Editing an antibody Fv against a heparinase II/III-like protein

The target is a heparinase II/III-like C-terminal domain-containing protein from Caulobacteraceae, possibly just one domain of it.

Target sequence: MAIRFHLAPNVRATIARDQRSVLIQGPTTPAWWLRNDAAEVAIEHSVHYEDGLPRQTSQVVLRARAPAGAGARIRWKLAQVPPQA

Starting Fv, numbered sequentially along each chain: VH: EVQLVESGGGLIQPGGSLRLSCAASGLTVSDYFMHWVRQAPGKGLEWVSVLYHTGNTYYADSVKGRFTISRNNSKNTLYLQMNSLRAEDTAIYYCARALNFGLDSWGQGTLVTVSS VL: DIQMTQSPSSVSASVGDRVTITCRASQGIDFELAWYQQKPGKAPQLLIYATDYLQSGVPPRFSGSGSGTDFTLTITSLQPEDFASYYCQQDGEGYLLTFGGGTKVEIK

In silico complex, binder last:
């Protein structure tokens, strides 16, 4: 099982070393954490069509470890990075 | 193996200052969210502060403006600078590493006693 | 801030008993709830993270459940080494963590 978050152009995703926190940054504030319990997190290529023309972008891919036919679960949420006090 | 060792606690008068250290081995402090948590004698756990791997810092309301969390990456050490200490700051102070939505590694703590 | 209401504050139990501890959050926290065990004079130790994952080395008699605002830690057959204090903690999305008030599990 996989969940795919296709990012708009100019949006970057960075995987933290714990592989549970993905920092998602666009050209404007705020940034976001994609918090998740996936077994594997990866950044893969994606394409966004704008006026019928393709633009290269990225997607965040969350994968469960469960084999085919087993119960698989991926939980996730988006949280704004809080402003520096 | 991950080890976190706190030091710098002691007896201090109200209004005084102390700097706590947390020396880490088996992990790089700049890779993780690093926390301070305290426990007053006979009481429960109270979160104090976090330092993100990105450098952002956040504080509990009870210590905001008085305490500063920081790190020295070359020494792999987390710090808590505590100013304007009050009697209610008396506690064992733990440093902890966050992993997988939990504080999975804790030091043994260092005691801070604020008393006249 | 999210307040965590933990109950009971203490329980007196015998070896072999089933013990249930609950935490209620003042607002929804999804799955970001951890449980800790603390023995006297020792630092807390992580038991359960993300509601229901057992930390490495934790015996399977411990289990966590719940979602949203209501969460439970269950010990299905209490052992002598389980007499300790237990705390829940909401993760605060990485900041403003709060702990429940604790539950002391004592030998009857």
């Amino acid at each position: 099982m996989a969940i795919r978050f296709h990012l708009a152009p100019n949006v970057r995703a960075t995987i933290a070393r714990d592989q549970r926190s993905v920092l998602i940054q666009g050209p404007t504030t705020p940034a976001w954490w994609l918090r998740n319990d996936a077994a594997e997190v990866a950044i893969e290529h994606s394409v966004h069509y704008e006026d019928g023309l393709p633009r290269q972008t990225s997607q965040v891919v969350l994968r469960a470890r469960a084999p085919a036919g087993a119960g698989a679960r991926i939980r996730w949420k988006l949280a704004q990075v809080p402003p520096q006090a | 193996e991950v080890q976190l060792v706190e030091s710098g606690g002691g007896l201090i008068q109200p209004g005084g200052s102390l700097r706590l250290s947390c020396a880490a081995s088996g992990l790089t402090v700049s890779d993780y969210f690093m926390h301070w948590v305290r426990q007053a004698p006979g009481k429960g756990l109270e979160w104090v502060s976090v330092l993100y791997h990105t450098g952002n810092t956040y504080y509990a309301d009870s210590v905001k403006g008085r305490f500063t969390i920081s790190r020295n990456n070359s020494k792999n050490t987390l710090y808590l600078q505590m100013n304007s200490l009050r009697a209610e700051d008396t506690a064992i102070y733990y440093c902890a590493r966050a992993l997988n939505f939990g504080l999975d590694s804790w030091g043994q703590g260092t005691l801070v006693t604020v008393s006249s | 801030d999210i307040q965590m209401t933990q109950s009971p504050s203490s329980v007196s139990a015998s070896v072999g008993d089933r013990v249930t501890i609950t935490c209620r959050a003042s607002q929804g926290i999804d799955f970001e709830l951890a449980w800790y065990q603390q023995k006297p004079g020792k630092a807390p130790q992580l038991l359960i993270y993300a509601t229901d994952y057992l930390q490495s080395g934790v015996p399977p008699r411990f289990s966590g459940s719940g979602s949203g605002t209501d969460f439970t830690l269950t010990i299905t057959s209490l052992q002598p080494e389980d007499f300790a204090s237990y705390y829940c903690q909401q993760d605060g999305e990485g900041y403003l963590l709060t702990f429940g008030g604790g539950t002391k599990v004592e030998i009857k």

All structures and binding outcomes here are computed predictions, with no experiment behind them.

1. Problem: Heavy Asn100, in CDR-H3, hydrogen-bonds to target Arg20 and rests against it. Does heavy N100F make a better or a worse predicted binder? Solution: A worse one, so the starting design remains the parent, the best design so far. Phe100 still lies against Arg20 but cannot hydrogen-bond, which suggests that this spot needs a polar group.

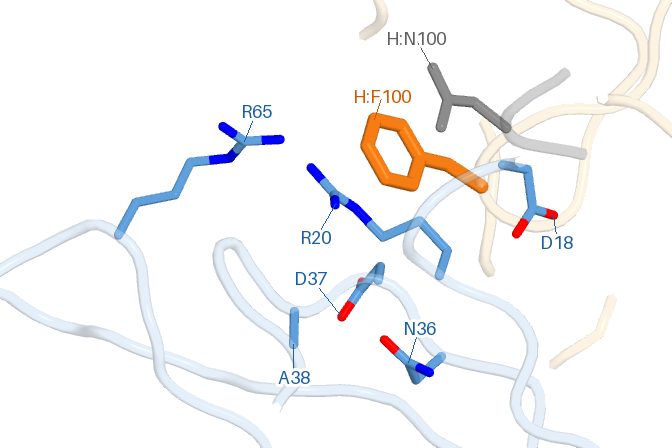
Heavy N100F near target Asp18 and Arg20, with the old side chain gray, the new one orange and target residues blue. Dashes in these pictures mark polar contacts in a single prediction; the text follows the consensus of the predictions, so the two can differ.

2. Problem: Light Thr51 grazes target Arg75, and light Gly94 grazes target Arg35. With light T51V/G94D, is predicted binding tightened or loosened? Solution: Seemingly neither, and the parent stays. Val51 remains peripheral, Asp94 finds no lasting partner, and light Glu93 loses its salt bridge to target Lys77. An added acid apparently offers little unless it meets a base.

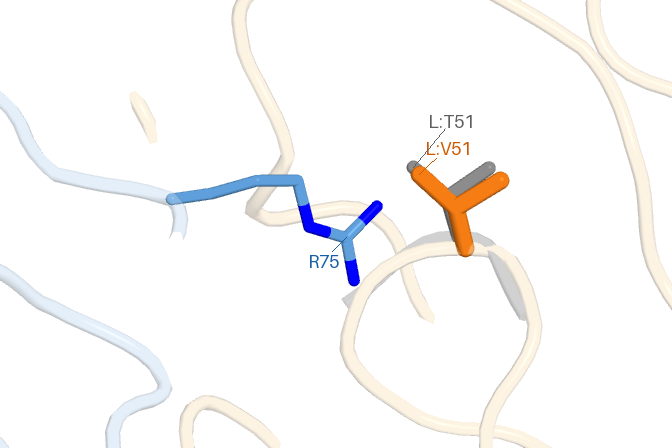
Light T51V beside target Arg75.

3. Problem: Heavy Asn100 hydrogen-bonds to target Arg20, light Glu32 forms salt bridges with target Arg35 and Lys77, and light Asp91 also pairs with Arg35. Would heavy N100A with light E32Q/D91Y compromise the modelled hold? Solution: Yes, severely, and the edits are dropped. No reliable bound arrangement emerges. Removing so much polar pairing at once is a plausible cause, though no single edit can be blamed.

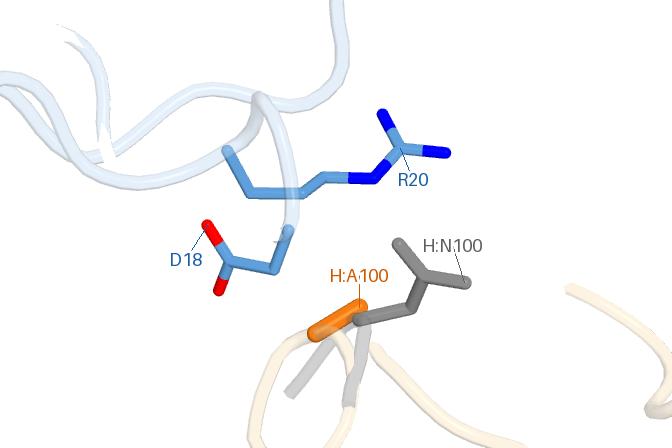
Heavy N100A, overlaid on the parent's pose, with target Asp18 and Arg20.

4. Problem: Heavy Phe101 lies against target Arg20, Arg35 and Asn36. Light Glu32 pairs with target Arg35 and Lys77, and light Asp52 with target Arg73 and Arg75. Does heavy F101L with light E32L/D52K improve predicted binding? Solution: No, it is far worse, and the parent stays. The Fv cannot be placed with confidence. Losing both acids and putting lysine beside arginines probably hurts, while the effect of Leu101 cannot be separated out.

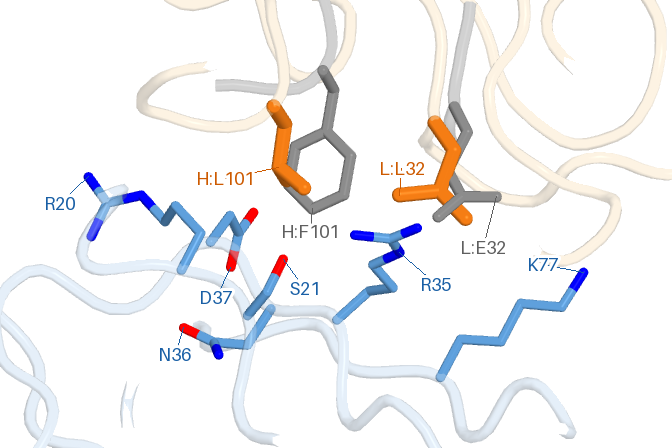
Heavy F101L and light E32L among target Arg20, Arg35, Asn36 and Lys77.

5. Problem: Light Phe31, in CDR-L1, nestles against target Arg75 and Trp76. Could light F31Y cost the binder some of its predicted grip? Solution: Yes, a great deal, and the edit is discarded. The model finds no convincing complex. Tyrosine adds only a hydroxyl, which may lack room or a partner here, but the contacts do not explain so large a loss.

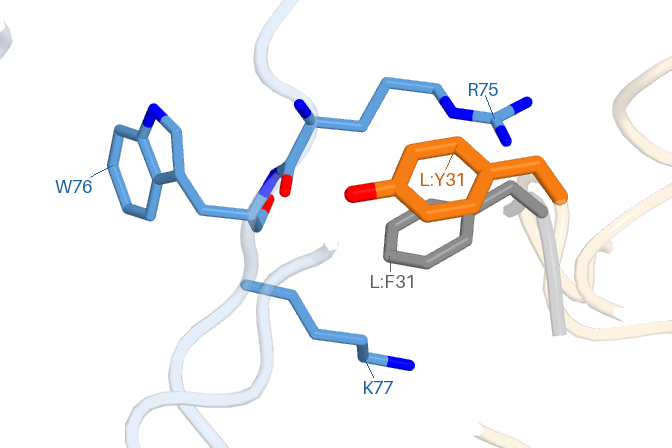
Light F31Y, overlaid on the parent's pose, with target Arg75, Trp76 and Lys77.

6. Problem: Light Asp52, in CDR-L2, forms salt bridges with target Arg73 and Arg75. Does light D52G give a better or a worse predicted binder? Solution: A far worse one, and Asp52 stays. The binding position becomes uncertain. Glycine leaves the arginines without their countercharge and may loosen the loop, so this aspartate looks like an anchor.

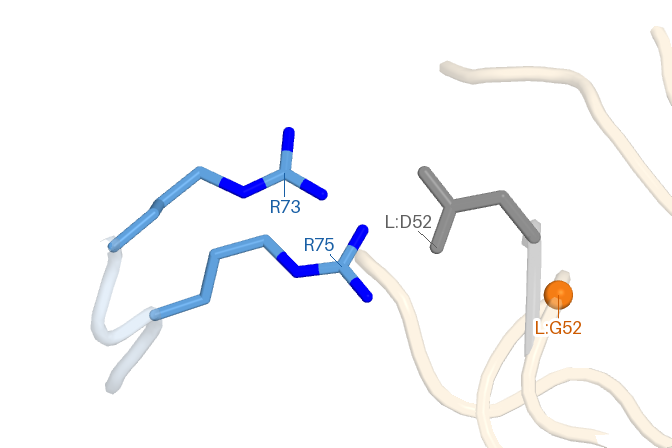
Light D52G with target Arg73 and Arg75.

7. Problem: Light Glu32, in CDR-L1, touches target Arg35 and Lys77 and pairs with their charges. With light E32R, is modelled binding tightened or loosened? Solution: Greatly loosened, by the look of it, so the parent stands. No dependable pose is found. A long, positive side chain probably crowds and repels these basic neighbors, although that does not show that an acid is required.

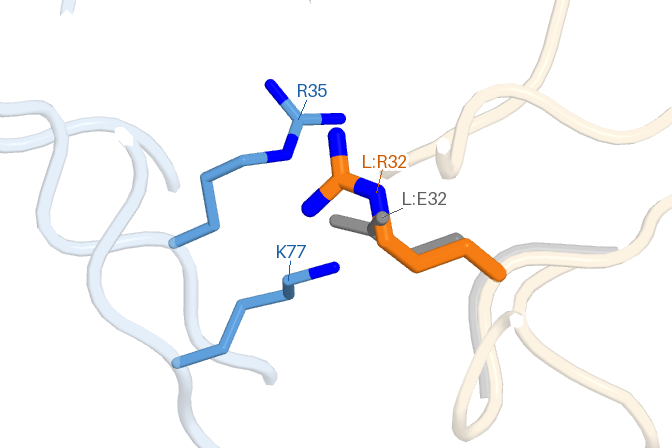
Light E32R, overlaid on the parent's pose, with target Arg35 and Lys77.

8. Problem: Heavy Thr57, in CDR-H2, hydrogen-bonds to target Gln84 through both backbone and side chain. Would heavy T57A compromise the predicted hold? Solution: Yes, it likely would, and Thr57 is retained. Ala57 keeps only the backbone bond, and light Ala50 loses its backbone bond to target Arg75. The threonine may help to seat the Fv, though the distant change has no obvious explanation.

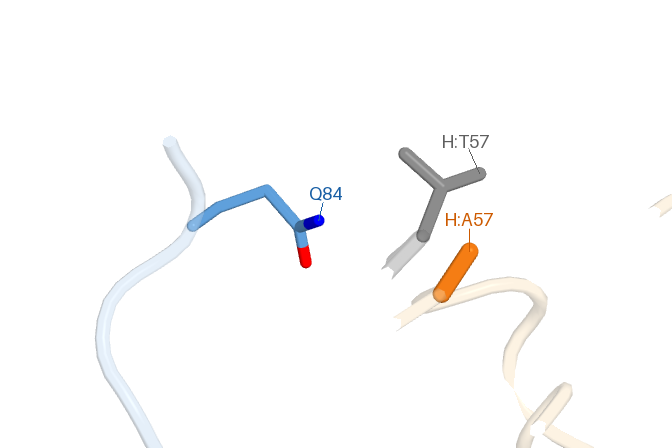
Heavy T57A beside target Gln84.

9. Problem: Heavy Tyr58 leans on target Pro82 and hydrogen-bonds to its backbone. Does heavy Y58L make the Fv bind better in the model? Solution: No, it binds worse, and the parent is unchanged. Leu58 still touches Pro82, but the pose shifts and light Asp30 loses its salt bridge to target Lys77. Tyrosine probably suits this spot by offering both a flat face for proline and a hydroxyl for the backbone.

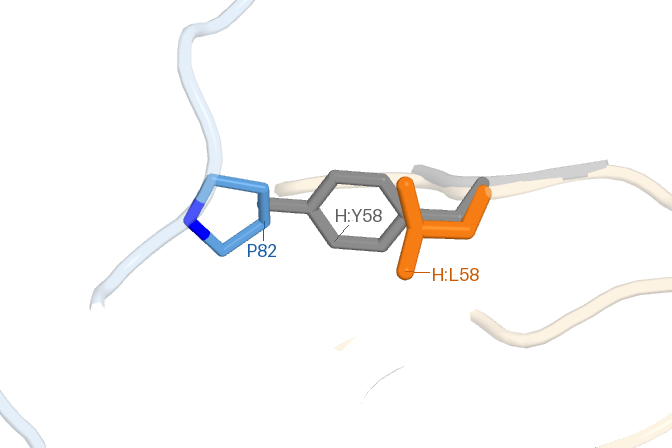
Heavy Y58L at target Pro82, with the old binder overlaid on the new pose.

10. Problem: Heavy Tyr52, in CDR-H2, sits against target Trp33. Could heavy Y52G cost some of the computed grip? Solution: Yes, the grip loosens, and Tyr52 stays. Gly52 makes no lasting contact. Neighboring heavy His53 picks up target Ala16 and Asp18, but this apparently fails to make up for the lost aromatic cover on the tryptophan.

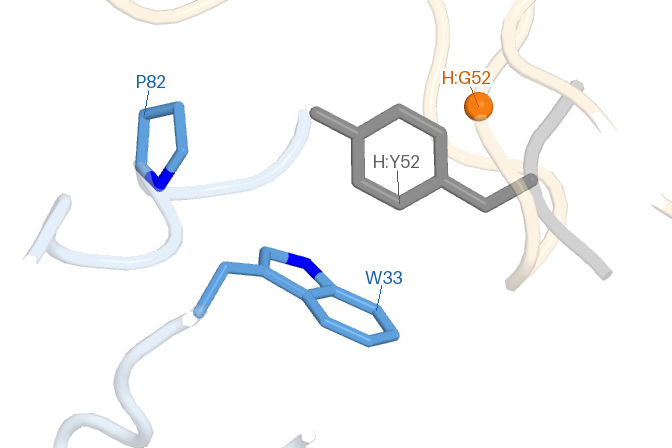
Heavy Y52G with target Trp33 and Pro82.

11. Problem: Heavy Tyr52 covers target Trp33, while light Asp91, in CDR-L3, pairs with target Arg35. Does heavy Y52K with light D91Q yield a better or a worse predicted binder? Solution: A much worse one, and neither edit is kept. No credible complex forms in the model. The variant gives up a ring and a salt bridge and adds positive charge against a basic surface, any of which could contribute.

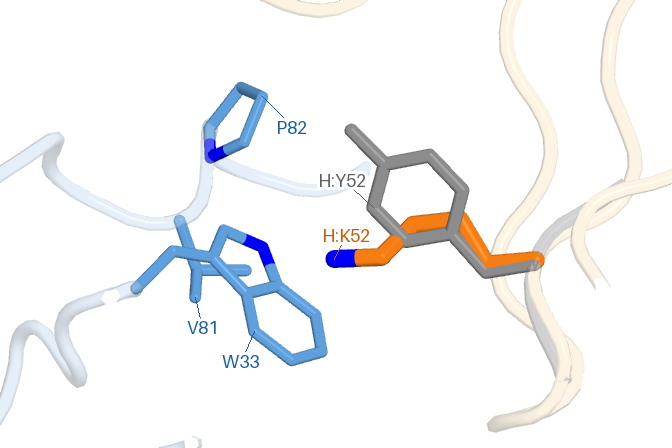
Heavy Y52K, overlaid on the parent's pose, with target Trp33, Val81 and Pro82.

12. Problem: Heavy His53 touches target Trp33, and light Gly94 only brushes target Arg35. With heavy H53F and light G94M, is predicted binding tightened or loosened? Solution: Tightened, by the look of it, and this variant becomes the parent. Phe53 contacts target Ala16 as well as Trp33, while Met94 reaches Trp33 and Arg35. Light Glu93 loses its salt bridge to target Lys77, but light Gly92 gains a backbone bond to that lysine. Fuller nonpolar burial of Trp33 probably helps, with the credit going to the pair.

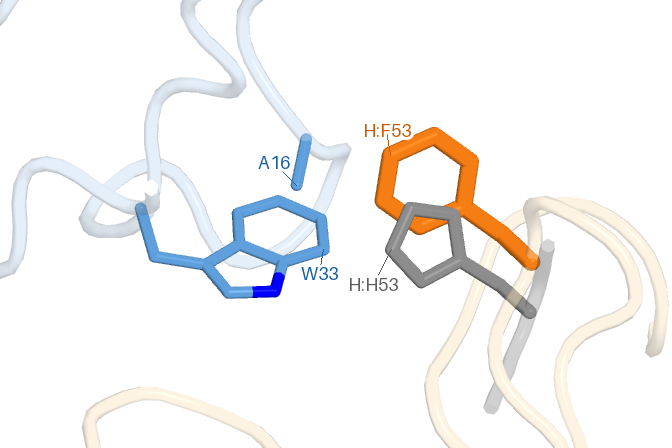
Heavy H53F with target Ala16 and Trp33.

13. Problem: Heavy Phe101, in CDR-H3, still meets target Arg20, Arg35 and Asn36. Would heavy F101L alone compromise the predicted hold? Solution: Unlikely; the hold probably tightens, and Leu101 joins the parent. It keeps both arginines and leaves Asn36, while heavy Phe33 reaches target Ser21 and light Tyr53 hydrogen-bonds to target Arg73. The smaller side chain may let the surfaces settle together. This also suggests that the light-chain edits caused the loss in trial 4.

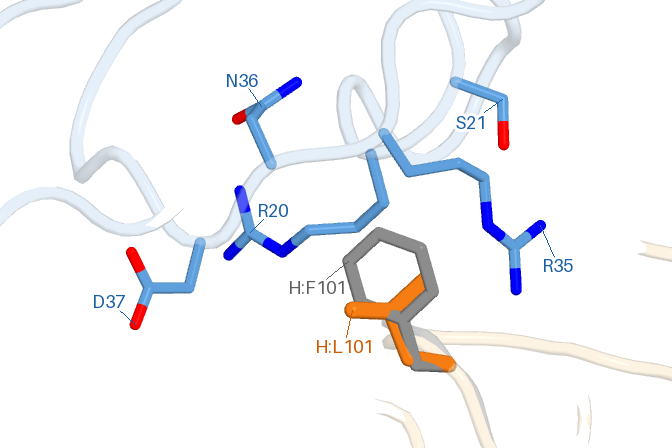
Heavy F101L among target Arg20, Ser21, Arg35 and Asn36.

14. Problem: Heavy Asn100 continues to hydrogen-bond to target Arg20. Does heavy N100W improve predicted binding? Solution: No, it binds worse, and Asn100 stays. Trp100 lies against Arg20 without the hydrogen bond, and heavy Leu101 loses touch with that arginine. As with phenylalanine, a large ring seems a poor substitute for a small polar amide.

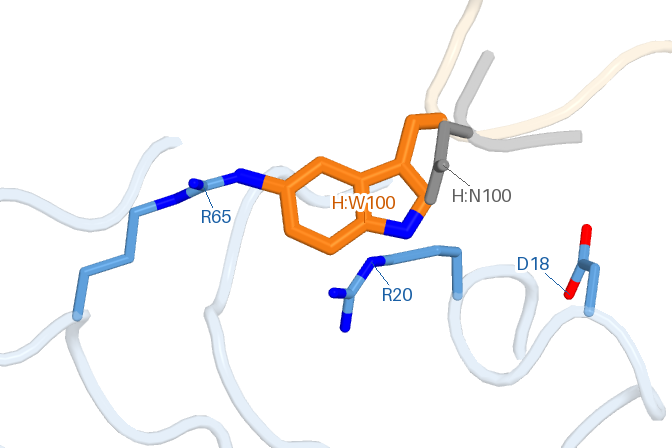
Heavy N100W with target Asp18, Arg20 and Arg65.

15. Problem: Heavy Leu101 touches target Arg20 and Arg35, light Tyr53 hydrogen-bonds to target Asp37 and Arg73, and light Met94 contacts target Trp33 and Arg35. Could heavy L101F with light Y53K/M94G cost some predicted grip? Solution: Yes, the grip loosens, and the parent stands. Phe101 regains target Asn36, Lys53 touches Asp37 without the hydrogen bonds, and Gly94 leaves Trp33. Undoing earlier edits probably contributes, so the lysine's own effect is unclear.

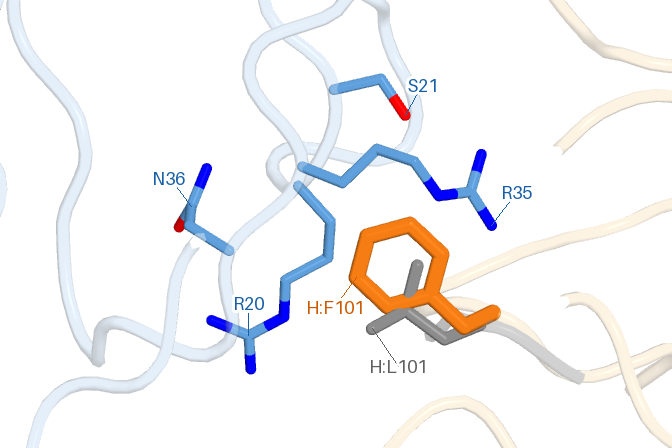
Heavy L101F among target Arg20, Ser21, Arg35 and Asn36.

16. Problem: Light Asp52 pairs with target Arg73 and Arg75, and light Met94 lies against target Trp33 and Arg35. Does light D52E/M94Y make a better or a worse predicted binder? Solution: A far worse one, and both edits are dropped. Glu52 preserves the salt bridges, but Tyr94 abandons Trp33 and Arg35 and merely skims target Pro82. A rigid ring may not fit where flexible methionine does, though the longer acid could also be responsible.

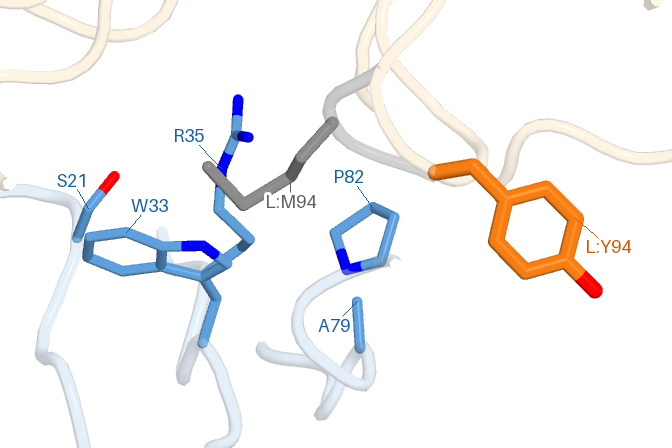
Light M94Y near target Trp33, Arg35 and Pro82.

17. Problem: Heavy Leu99 touches target Asp18, light Glu32 pairs with target Arg35 and Lys77, and the backbone of light Gly92 bonds to Lys77. With heavy L99F and light E32T/G92N, is modelled binding tightened or loosened? Solution: Tightened, it appears, and all three enter the parent. Phe99 covers Asp18 and target Gln19. Thr32 and Asn92 hydrogen-bond to Lys77, which also gains a backbone bond from light Ile29 and contact with light Phe31. This neutral network and the larger ring may together outweigh the lost salt bridges, but no edit is tested alone.

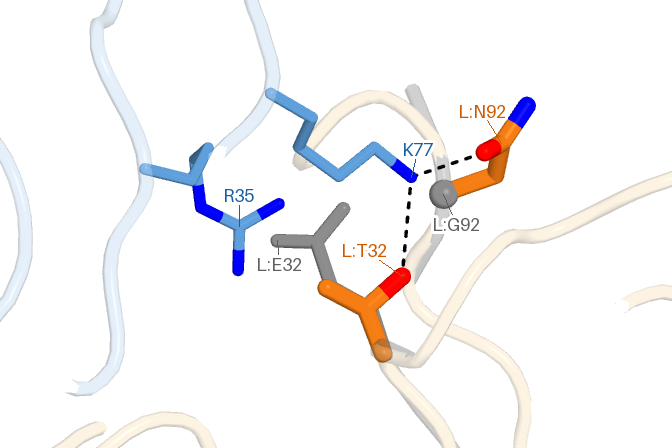
Light E32T/G92N with target Arg35 and Lys77.

18. Problem: Heavy Tyr32, in CDR-H1, rests against target Arg17. Would heavy Y32E compromise the predicted hold? Solution: Unlikely; the hold stays about the same, and the parent is kept. Glu32 forms a salt bridge with Arg17, but heavy Asp31 loses its own, and heavy Arg97 ends up near Arg17's like charge. The edit seems mostly to exchange one partner for another.

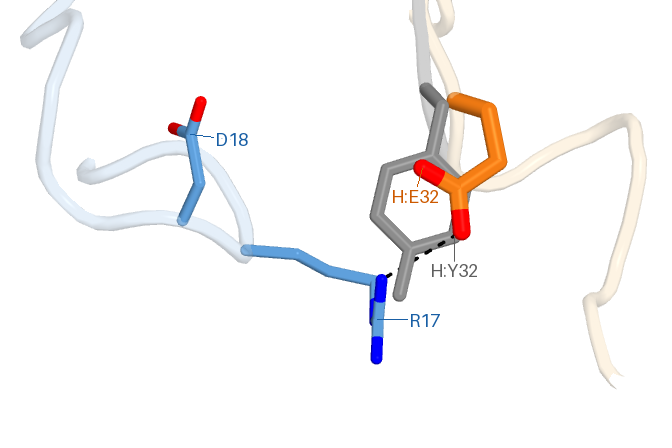
Heavy Y32E with target Arg17 and Asp18.

The best design is that of trial 17, carrying heavy H53F/L99F/F101L and light E32T/G92N/G94M. It is predicted to bind far better than the start, with a confidently modelled interface.

Final sequence: VH: EVQLVESGGGLIQPGGSLRLSCAASGLTVSDYFMHWVRQAPGKGLEWVSVLYFTGNTYYADSVKGRFTISRNNSKNTLYLQMNSLRAEDTAIYYCARAFNLGLDSWGQGTLVTVSS VL: DIQMTQSPSSVSASVGDRVTITCRASQGIDFTLAWYQQKPGKAPQLLIYATDYLQSGVPPRFSGSGSGTDFTLTITSLQPEDFASYYCQQDNEMYLLTFGGGTKVEIK

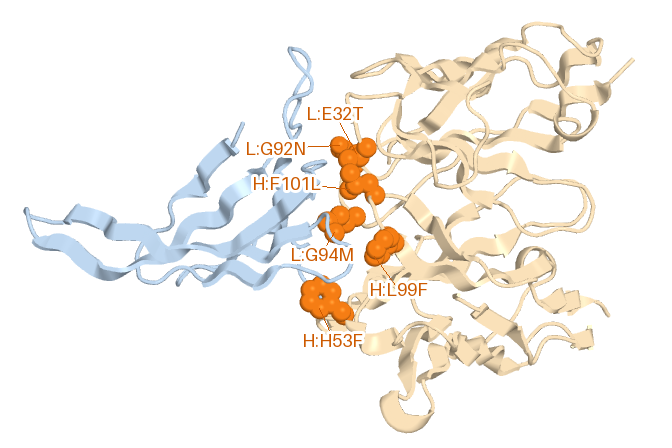
The final complex, with the target pale blue, the binder pale orange and side chains that differ from the start as orange spheres.

Against this target, the predictions favor well-placed partners for its basic residues. Light Asp52 anchors target Arg73 and Arg75, with light Phe31 alongside Arg75 and Trp76. Light Asp91 pairs with target Arg35, though it is never edited alone. Target Lys77 accepts neutral hydrogen bonds from light Thr32 and Asn92 beside a salt bridge from light Asp30, and target Arg20 prefers the small, polar heavy Asn100.

They also favor aromatic and nonpolar cover for target Trp33, supplied by heavy Tyr52 and Phe53 and the flexible light Met94. Heavy 101 does better as leucine than as phenylalanine, and heavy Phe99 fits over target Asp18 and Gln19. Near the target's C-terminal end, heavy Tyr58 and Thr57 are worth keeping at Pro82 and Gln84.

The predictions argue against positive charge facing the basic patch, large rings at heavy 100, tyrosine at light 31, and removing the side chain at position 52 of either chain. Extra acids show no clear benefit when they find no partner or merely displace an existing one.